Biochemist: The target is holo-[acyl-carrier-protein] synthase from Geotalea daltonii: MIYGTGVDIVDISRFQRFVSENNTSLLQRVFTPRELEYCSGKKHSAQHFALRFAAKEAFLKALGTGLRGGVSWQHMEIVNDRLGKPEMLLTGKAGELFAEAGLQKIFLSLSHDGNMAVAMLVLEK

The starting binder is a nanobody, numbered sequentially rather than by an antibody scheme: QLQLVESGGGLVQAGGSMRLSCAASRNVVFRFLGWHRQAPGKQRELVAKIVDDGTNYADSVKGRFTISRDNTKNTVYLQMNSLKVEDTAVYYCAAFSSAESTWYWGQGTQVTVSS

In silico complex, binder last:
């Protein structure tokens, strides 16, 4: 049973500036240490950051809570499964709200074209 | 339907030790295994996790708690040493199966640390 959906579109140039300006404070606030290591090791690091940011925004829209009530960017972490498919891992308050809503599944799809990154996410009970 | 069952909680004196167990009701490979806790009036917080082969701990428990798993028993453990009154909480296990794209959450086990 679908609980909610979210979509977010992010201008990759936004993250190109953060990377080129070495703005580690902002990146560390939004991304987990594992995400920072993964994205910073890529040739197109800004694109990888933008896709993950879009994924986190899509989750917040699908859940309907925003960052309110103690939800943090650090509670959401995008990783790849064994086949390279992106997955979202949840901890902390985000995990708590997910469990309390009786949710079990997160379906995530990421794409980019030109200077735009998009994430689509479905929450299922 | 897969279930996660926590056990091993209870009452313990400060300075003591306790081991929590979380057993899965069937054989599933989990990408994420972790323990959260929720003290009265507080948000649920991550205590320890295993993601793939990497472990991570909350700063408040580093050096005192150890997460481990036994894949032959489909069980994840939390060994808690040098317990403090502040460790009093309901402890929840959580697991994620990539193959099923599914999160599982336990019902929790109470840990009470008395002075």
């Amino acid at each position: 049973m679908i609980y909610g959906t979210g979509v977010d579109i992010v201008d990759i140039s936004r993250f190109q500036r953060f990377v080129s300006e070495n703005n580690t404070s902002l990146l560390q606030r939004v991304f987990t240490p594992r995400e920072l290591e993964y994205c910073s090791g890529k040739k197109h690091s800004a694109q990888h950051f933008a896709l993950r940011f879009a994924a986190k925004e899509a989750f917040l829209k699908a859940l309907g809570t925003g960052l309110r009530g103690g939800v943090s960017w650090q509670h959401m972490e995008i990783v790849n499964d064994r086949l390279g498919k992106p997955e979202m891992l949840l901890t902390g308050k985000a995990g708590e709200l997910f469990a309390e809503a009786g949710l079990q599944k997160i379906f995530l799809s990421l794409s980019h074209d030109g200077n735009m990154a998009v994430a689509m996410l479905v929450l299922e009970k | 339907q897969l279930q996660l069952v926590e056990s091993g909680g209870g009452l313990v004196q400060a300075g003591g030790s306790m081991r929590l167990s979380c057993a899965a009701s069937r054989n599933v490979v989990f990408r994420f295994l972790g323990w959260h806790r929720q003290a009265p009036g507080k948000q649920r917080e991550l205590v320890a996790k295993i993601v793939d082969d990497g472990t991570n701990y909350a700063d408040s428990v580093k050096g005192r708690f150890t997460i481990s798993r036994d894949n032959t028993k489909n069980t994840v453990y939390l060994q808690m040493n040098s317990l403090k009154v502040e460790d009093t909480a309901v402890y929840y296990c959580a697991a994620f199966s990539s193959a099923e794209s599914t999160w599982y959450w336990g019902q929790g086990t109470q840990v009470t640390v008395s002075s």

Structural biologist: Every structure and change in binding we discuss is a computer prediction, not a measurement.

Biochemist: Would you expect changing the binder's Phe96 to Val, in CDR3, to weaken binding?

Structural biologist: Yes, much weaker binding is predicted. Phe96 lies against the target's Glu87 and Leu89, on a strand, and the mutant has no reliable placement. Valine is hydrophobic too, but probably too short to cover that surface.

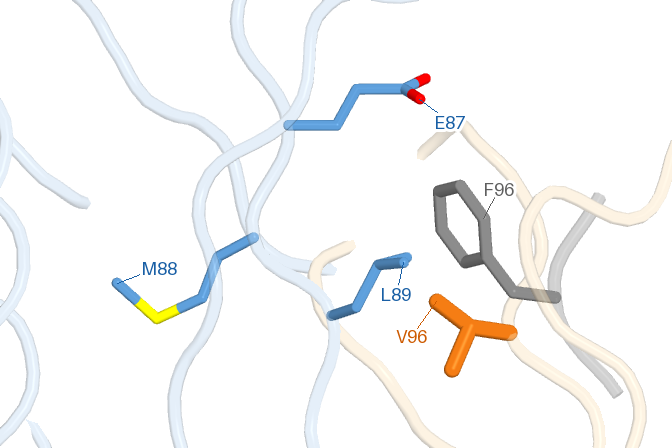
Phe96 to Val on the earlier pose, with the old side chain gray, the new one orange, and target Glu87, Met88 and Leu89 blue. Each close-up shows one of several predicted models, with close polar atoms joined by dashes; the description keeps to bonds found in a majority of the models.

Biochemist: Does Ser98 to His, also in CDR3, make a better binder?

Structural biologist: No, it is predicted to be far worse. Ser98 hydrogen-bonds to the target's Glu87, whereas histidine leaves the complex uncertain. A bulky ring may not fit where a small hydroxyl does.

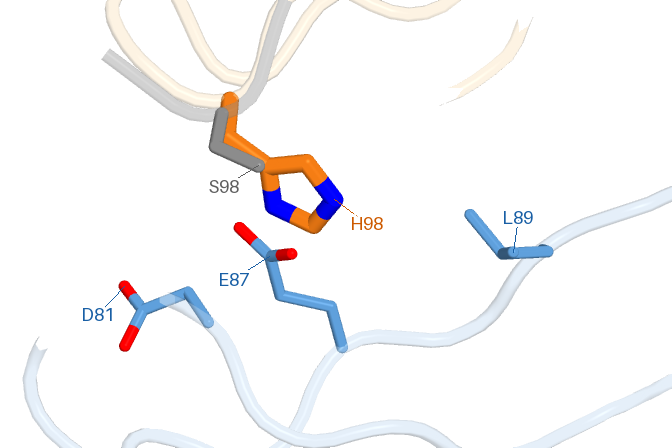
Ser98 to His, overlaid on the earlier pose beside target Asp81, Glu87 and Leu89.

Biochemist: True or false: Arg31 to Tyr, in CDR1, changes binding very little.

Structural biologist: False; predicted binding deteriorates sharply. Arg31 rests on the target's Val79, hydrogen-bonds to the backbone of Asn80 and forms a salt bridge with Glu87. The mutant cannot be placed with confidence, plausibly because tyrosine lacks arginine's charge and flexible reach.

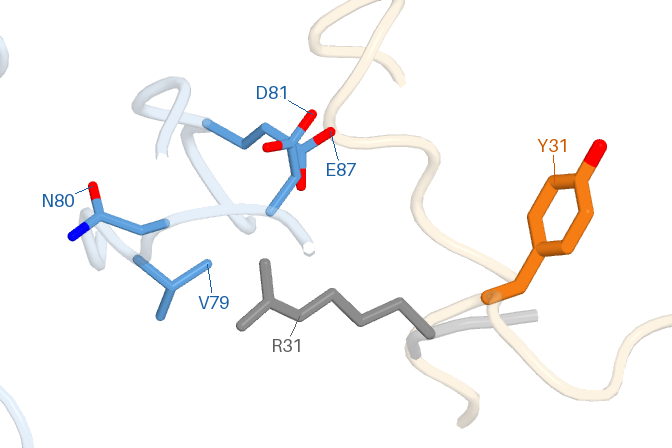
Arg31 to Tyr on the earlier pose, with target Val79, Asn80, Asp81 and Glu87.

Biochemist: Should a binder with Phe96 changed to Arg bind less well than the start?

Structural biologist: Yes, far less well in the prediction. Arginine could in principle pair with the target's Glu87, but no dependable arrangement emerges. I infer that a positive charge cannot replace the ring's packing against Glu87 and Leu89.

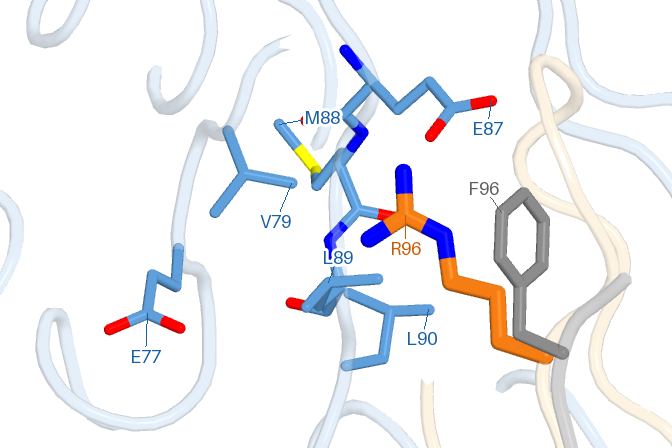
Phe96 to Arg, superimposed on the earlier pose near target Glu77, Glu87 and Leu89.

Biochemist: Is the binder improved by Tyr104 to Gln in CDR3?

Structural biologist: No, its computed binding is much worse. The binder's Tyr104 only grazes the target's Gln104, yet the mutant has no convincing pose. The contacts don't explain so large a loss; perhaps the tyrosine supports the shape of CDR3.

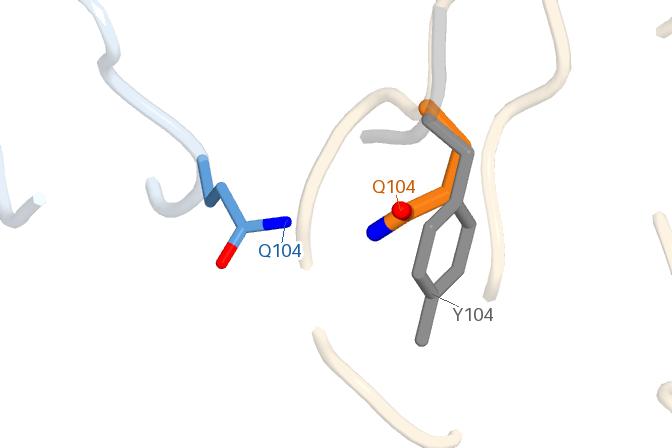
Binder Tyr104 to Gln, laid onto the earlier pose next to target Gln104.

Biochemist: True or false: taking the binder's Ser98 to Arg makes little difference.

Structural biologist: False; modelled binding falls steeply. No trustworthy contact replaces serine's hydrogen bond to the target's Glu87, although arginine has the complementary charge. Together with histidine, this suggests that the position has little tolerance for large side chains.

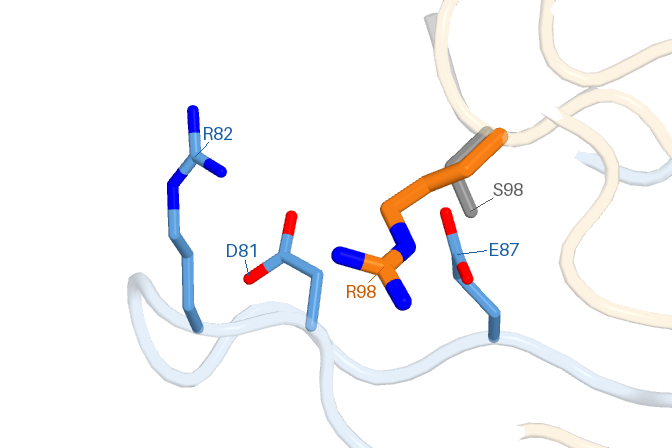
Ser98 to Arg, with target Asp81, Arg82 and Glu87.

Biochemist: Is weaker binding predicted for Phe96 to Thr in the binder?

Structural biologist: Yes, predicted binding is far weaker. The pose becomes unreliable once the ring against the target's Glu87 and Leu89 is gone. Threonine is short and branched like valine, and more polar, so it presumably leaves the same gap.

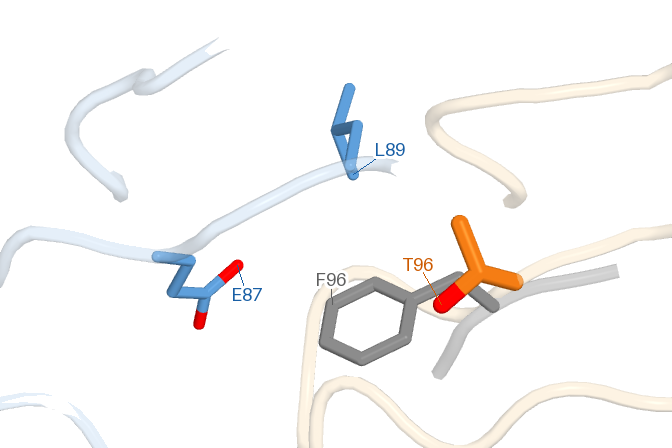
Phe96 to Thr, beside target Glu87 and Leu89.

Biochemist: Does Glu100 to Gln, in CDR3, help the binder?

Structural biologist: No, it is predicted to hurt badly. Glu100 hydrogen-bonds through its backbone to the target's Lys105, and the mutant's position on the target is unresolved. Glutamine has the same backbone, so that bond doesn't explain the result. Losing a negative charge near the lysine is one possibility.

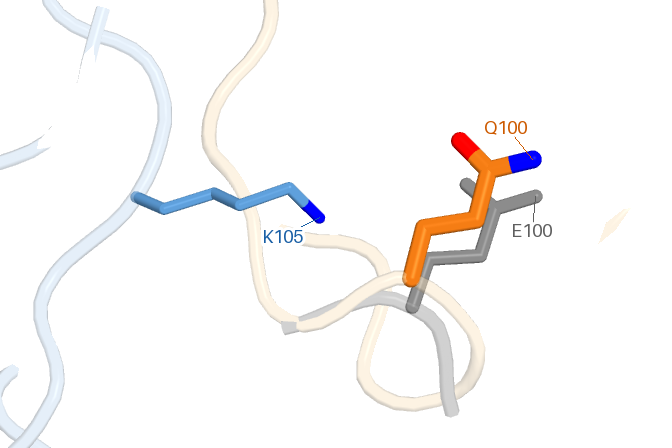
Glu100 to Gln, overlaid on the earlier pose with target Lys105.

Biochemist: True or false: binding stays much the same when the binder's Phe96 goes to Asn.

Structural biologist: False; computed binding is far poorer. Small, polar asparagine gives no credible complex. With valine, arginine and threonine also losing, the likely requirement over the target's Glu87 and Leu89 is a broad hydrophobic face. The working design is still the starting sequence.

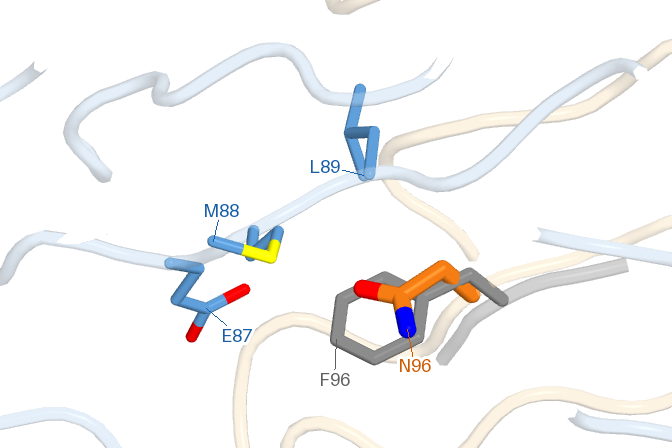
Phe96 to Asn, with target Glu87, Met88 and Leu89.

Biochemist: Would you expect the Gly54 to Asp mutant, altered in CDR2, to bind less well than the working design?

Structural biologist: No, I would expect it to bind better. Gly54 has no consistent contact with the target, while aspartate forms a salt bridge with Arg34 on a target helix. A small polar side chain seems to suit this spot, though that doesn't prove the charge is responsible. Asp54 joins the working design.

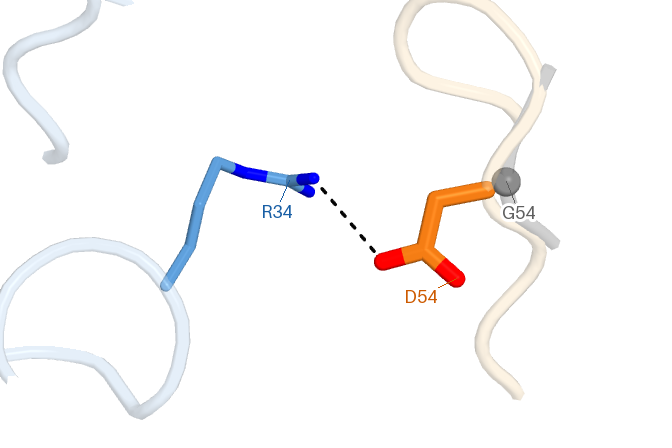
Gly54 to Asp, beside target Arg34.

Biochemist: Does Trp103 to Asn, in CDR3, give a better binder?

Structural biologist: No, a much worse one by prediction. Trp103 nestles against the target's Leu89, Leu90 and Phe98, and its backbone hydrogen-bonds to that of Gln104. The mutant sits differently, with Asn103 touching the target's Phe98 and Ala99 and bonding to the backbone of Leu103. The large indole probably anchors the original pose on this hydrophobic patch.

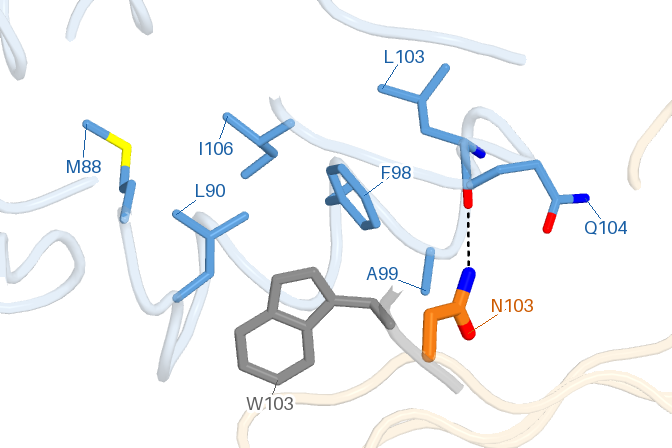
Trp103 to Asn, among target residues including Leu90, Phe98, Ala99, Leu103 and Gln104.

Biochemist: True or false: Val51 to Asp, in CDR2, hardly affects binding.

Structural biologist: False; predicted binding worsens. Val51 sits against the target's Arg34 and Leu89. Aspartate makes a salt bridge with Arg34, but loses the leucine contact and lies near the target's negative Glu77. Elsewhere, binder Gln43 and Ser101 gain contacts with target Gly70 and Phe107 respectively, while binder Arg31 approaches the similarly charged Arg34. Repulsion and lost packing may outweigh the gains.

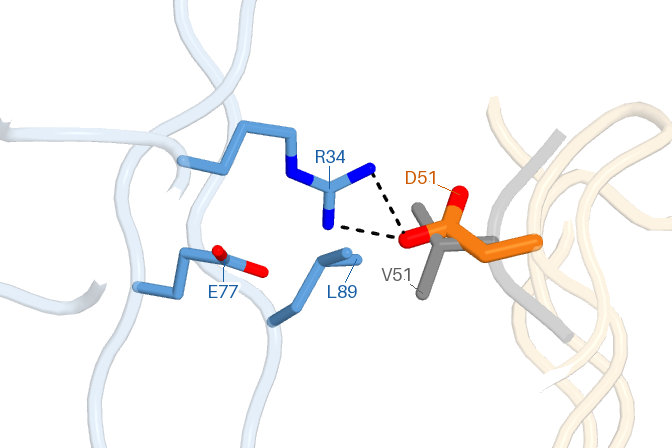
Val51 to Asp, with target Arg34, Glu77 and Leu89.

Biochemist: Is binding predicted to weaken if the binder's Asp54 goes to Phe?

Structural biologist: Yes, a large loss is expected. The salt bridge to the target's Arg34 is removed, and the mutant has no settled pose. Glycine gave a defined complex without that bridge, so I suspect the bulky, hydrophobic ring is itself a problem.

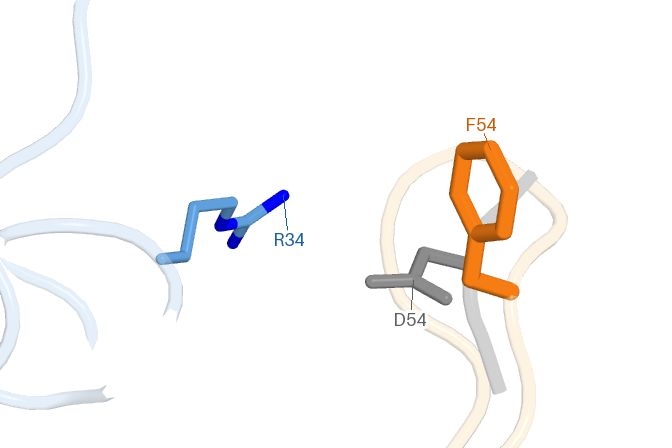
Asp54 to Phe, next to target Arg34.

Biochemist: Does the binder benefit from Asn56 to Tyr in CDR2?

Structural biologist: No, modelled binding is far weaker. Asn56 only brushes the target's Arg34, and with tyrosine the binder's placement is in doubt. That light contact doesn't account for the drop, though a larger side chain might crowd the loop.

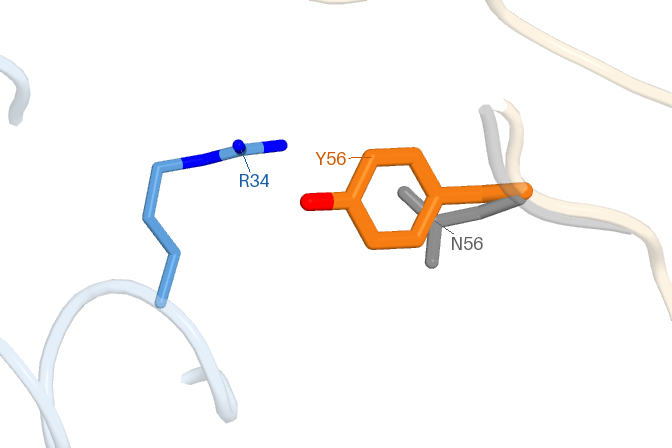
Asn56 to Tyr, superimposed on the earlier pose near target Arg34.

Biochemist: True or false: Thr55 to Ile, in the same loop, leaves binding nearly unchanged.

Structural biologist: False; predicted binding improves. Neither threonine nor isoleucine makes lasting contact with the target, so the contacts offer no explanation. An indirect effect on the conformation of CDR2 is conceivable. The working design now carries Ile55 alongside Asp54.

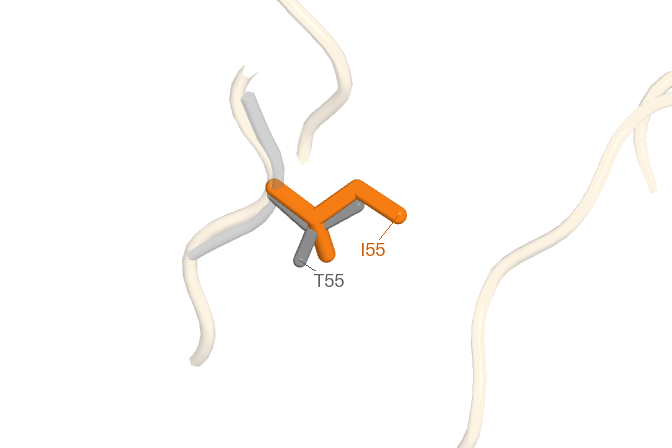
Thr55 to Ile, with no target residue near enough to be drawn.

Biochemist: Would you expect Arg31 to Ser in the binder to reduce binding?

Structural biologist: Yes, a severe reduction is expected. Serine keeps none of arginine's contacts with the target's Val79, Asn80 and Glu87. Binder Lys49 gains a salt bridge to target Glu77, and binder Ser101 a hydrogen bond to target Lys85, apparently without compensating. As with tyrosine, the missing ingredient seems to be a long, positive side chain.

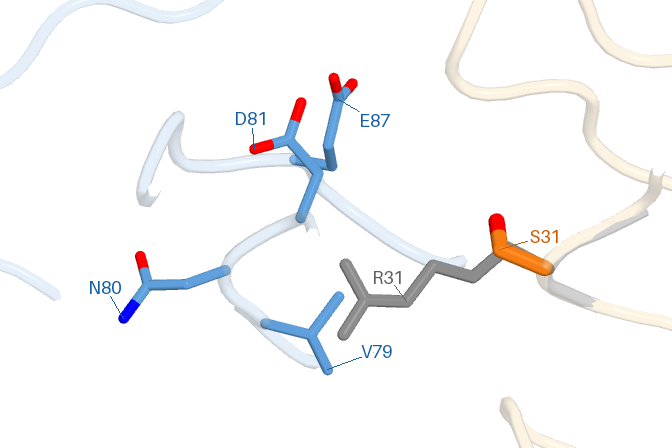
Arg31 to Ser, with target Val79, Asn80, Asp81 and Glu87.

Biochemist: Does Ser101 to Asn, in CDR3, make this a better binder?

Structural biologist: Yes, it is predicted to be far better. Ser101 only skims the target's Lys85 and the strand from Gln104 to Phe107. Asn101 hydrogen-bonds through its own backbone to Lys105 and also bonds to the backbone of Ile106, while the binder's Trp103 gains packing against the target's Gln104. The amide probably has the reach and polarity to secure CDR3 along that strand. Asn101 enters the working design.

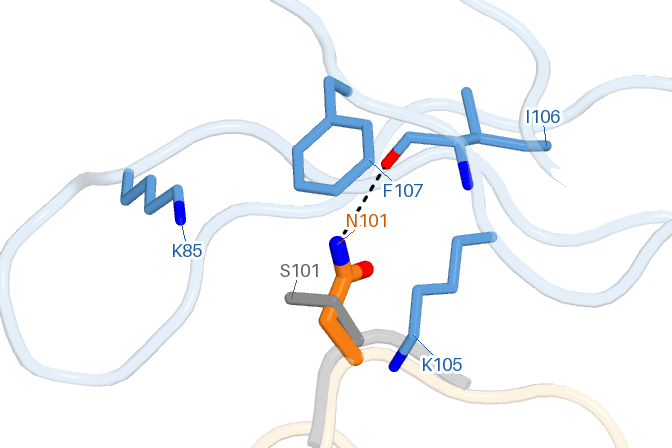
Ser101 to Asn, beside target Lys85, Lys105, Ile106 and Phe107.

Biochemist: True or false: changing that Asn101 to Met has little effect.

Structural biologist: False; computed binding drops heavily. In place of asparagine's hydrogen bonds to the target's Lys105 and Ile106, there is no interface I can describe with confidence. Methionine is longer, and its side chain cannot donate a hydrogen bond, which likely makes it a poor partner for exposed backbone.

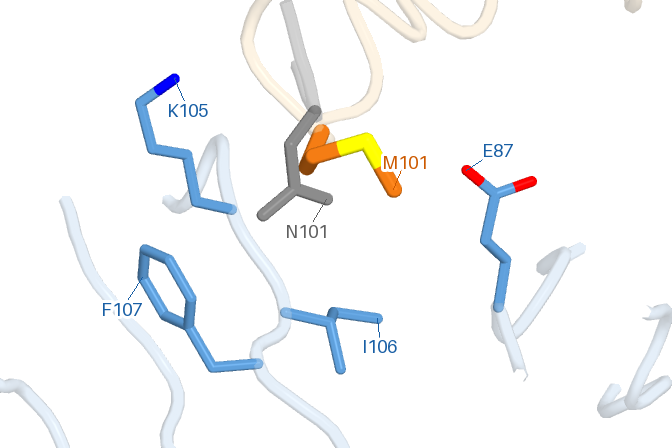
Asn101 to Met on the earlier pose, with target Glu87, Lys105, Ile106 and Phe107.

Biochemist: Would the binder be expected to do less well with Asp54 changed to Thr?

Structural biologist: No, comparable binding is expected. The salt bridge with the target's Arg34 gives way to a glancing contact, so it appears dispensable, at least in this design. Taking glycine and phenylalanine into account, a compact polar side chain may matter more than charge. The working design keeps Asp54.

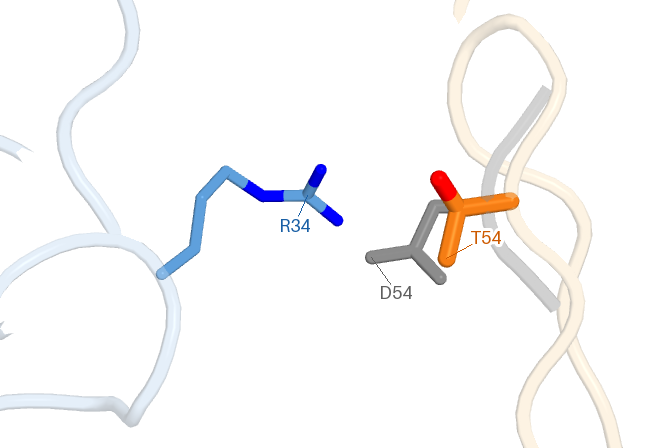
Asp54 to Thr, near target Arg34.

Biochemist: Which design comes out best overall?

Structural biologist: The one with the substitutions Gly54 to Asp, Thr55 to Ile and Ser101 to Asn. It is predicted to bind far better than the start, with a confidently modelled interface.

Its sequence is: QLQLVESGGGLVQAGGSMRLSCAASRNVVFRFLGWHRQAPGKQRELVAKIVDDDINYADSVKGRFTISRDNTKNTVYLQMNSLKVEDTAVYYCAAFSSAENTWYWGQGTQVTVSS

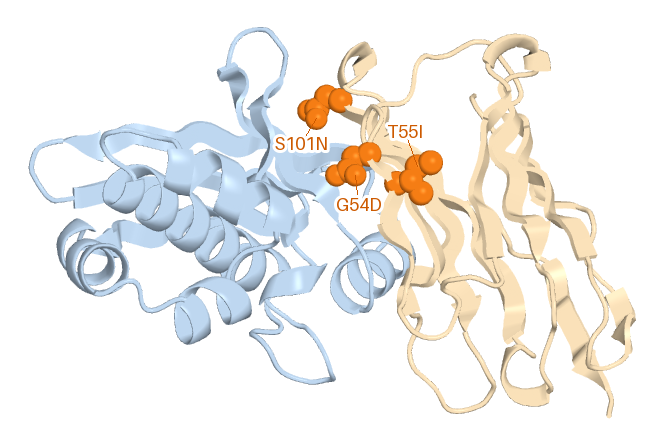
The whole final complex, with the target pale blue, the binder pale orange and the side chains that differ from the start as orange spheres.

Biochemist: So what does this target want from a binder?

Structural biologist: The predictions favor hydrophobic cover around the target's Leu89, supplied by the binder's large aromatic Phe96 and Trp103 and its smaller Val51. Around the target's Glu87, they favor the binder's long, positive Arg31 and the small hydroxyl of Ser98. Along the target strand from Gln104 to Ile106, they favor hydrogen bonds from CDR3, especially with asparagine at binder position 101. Near the target's Arg34, binder position 54 does best with a compact polar residue, aspartate or threonine.

They also prefer the binder's Ile55, Asn56, Glu100 and Tyr104 to the alternatives tried, for reasons the contacts leave open. The binder's Phe32 and framework residues such as His36, Arg44 and Trp105 meet the target between Thr91 and Ala99, though no mutant tests them.

The predictions argue against replacing the aromatic anchors or Arg31, putting bulky side chains at binder positions 54, 56, 98 or 101, and giving up hydrophobic packing for a salt bridge that brings like charges together.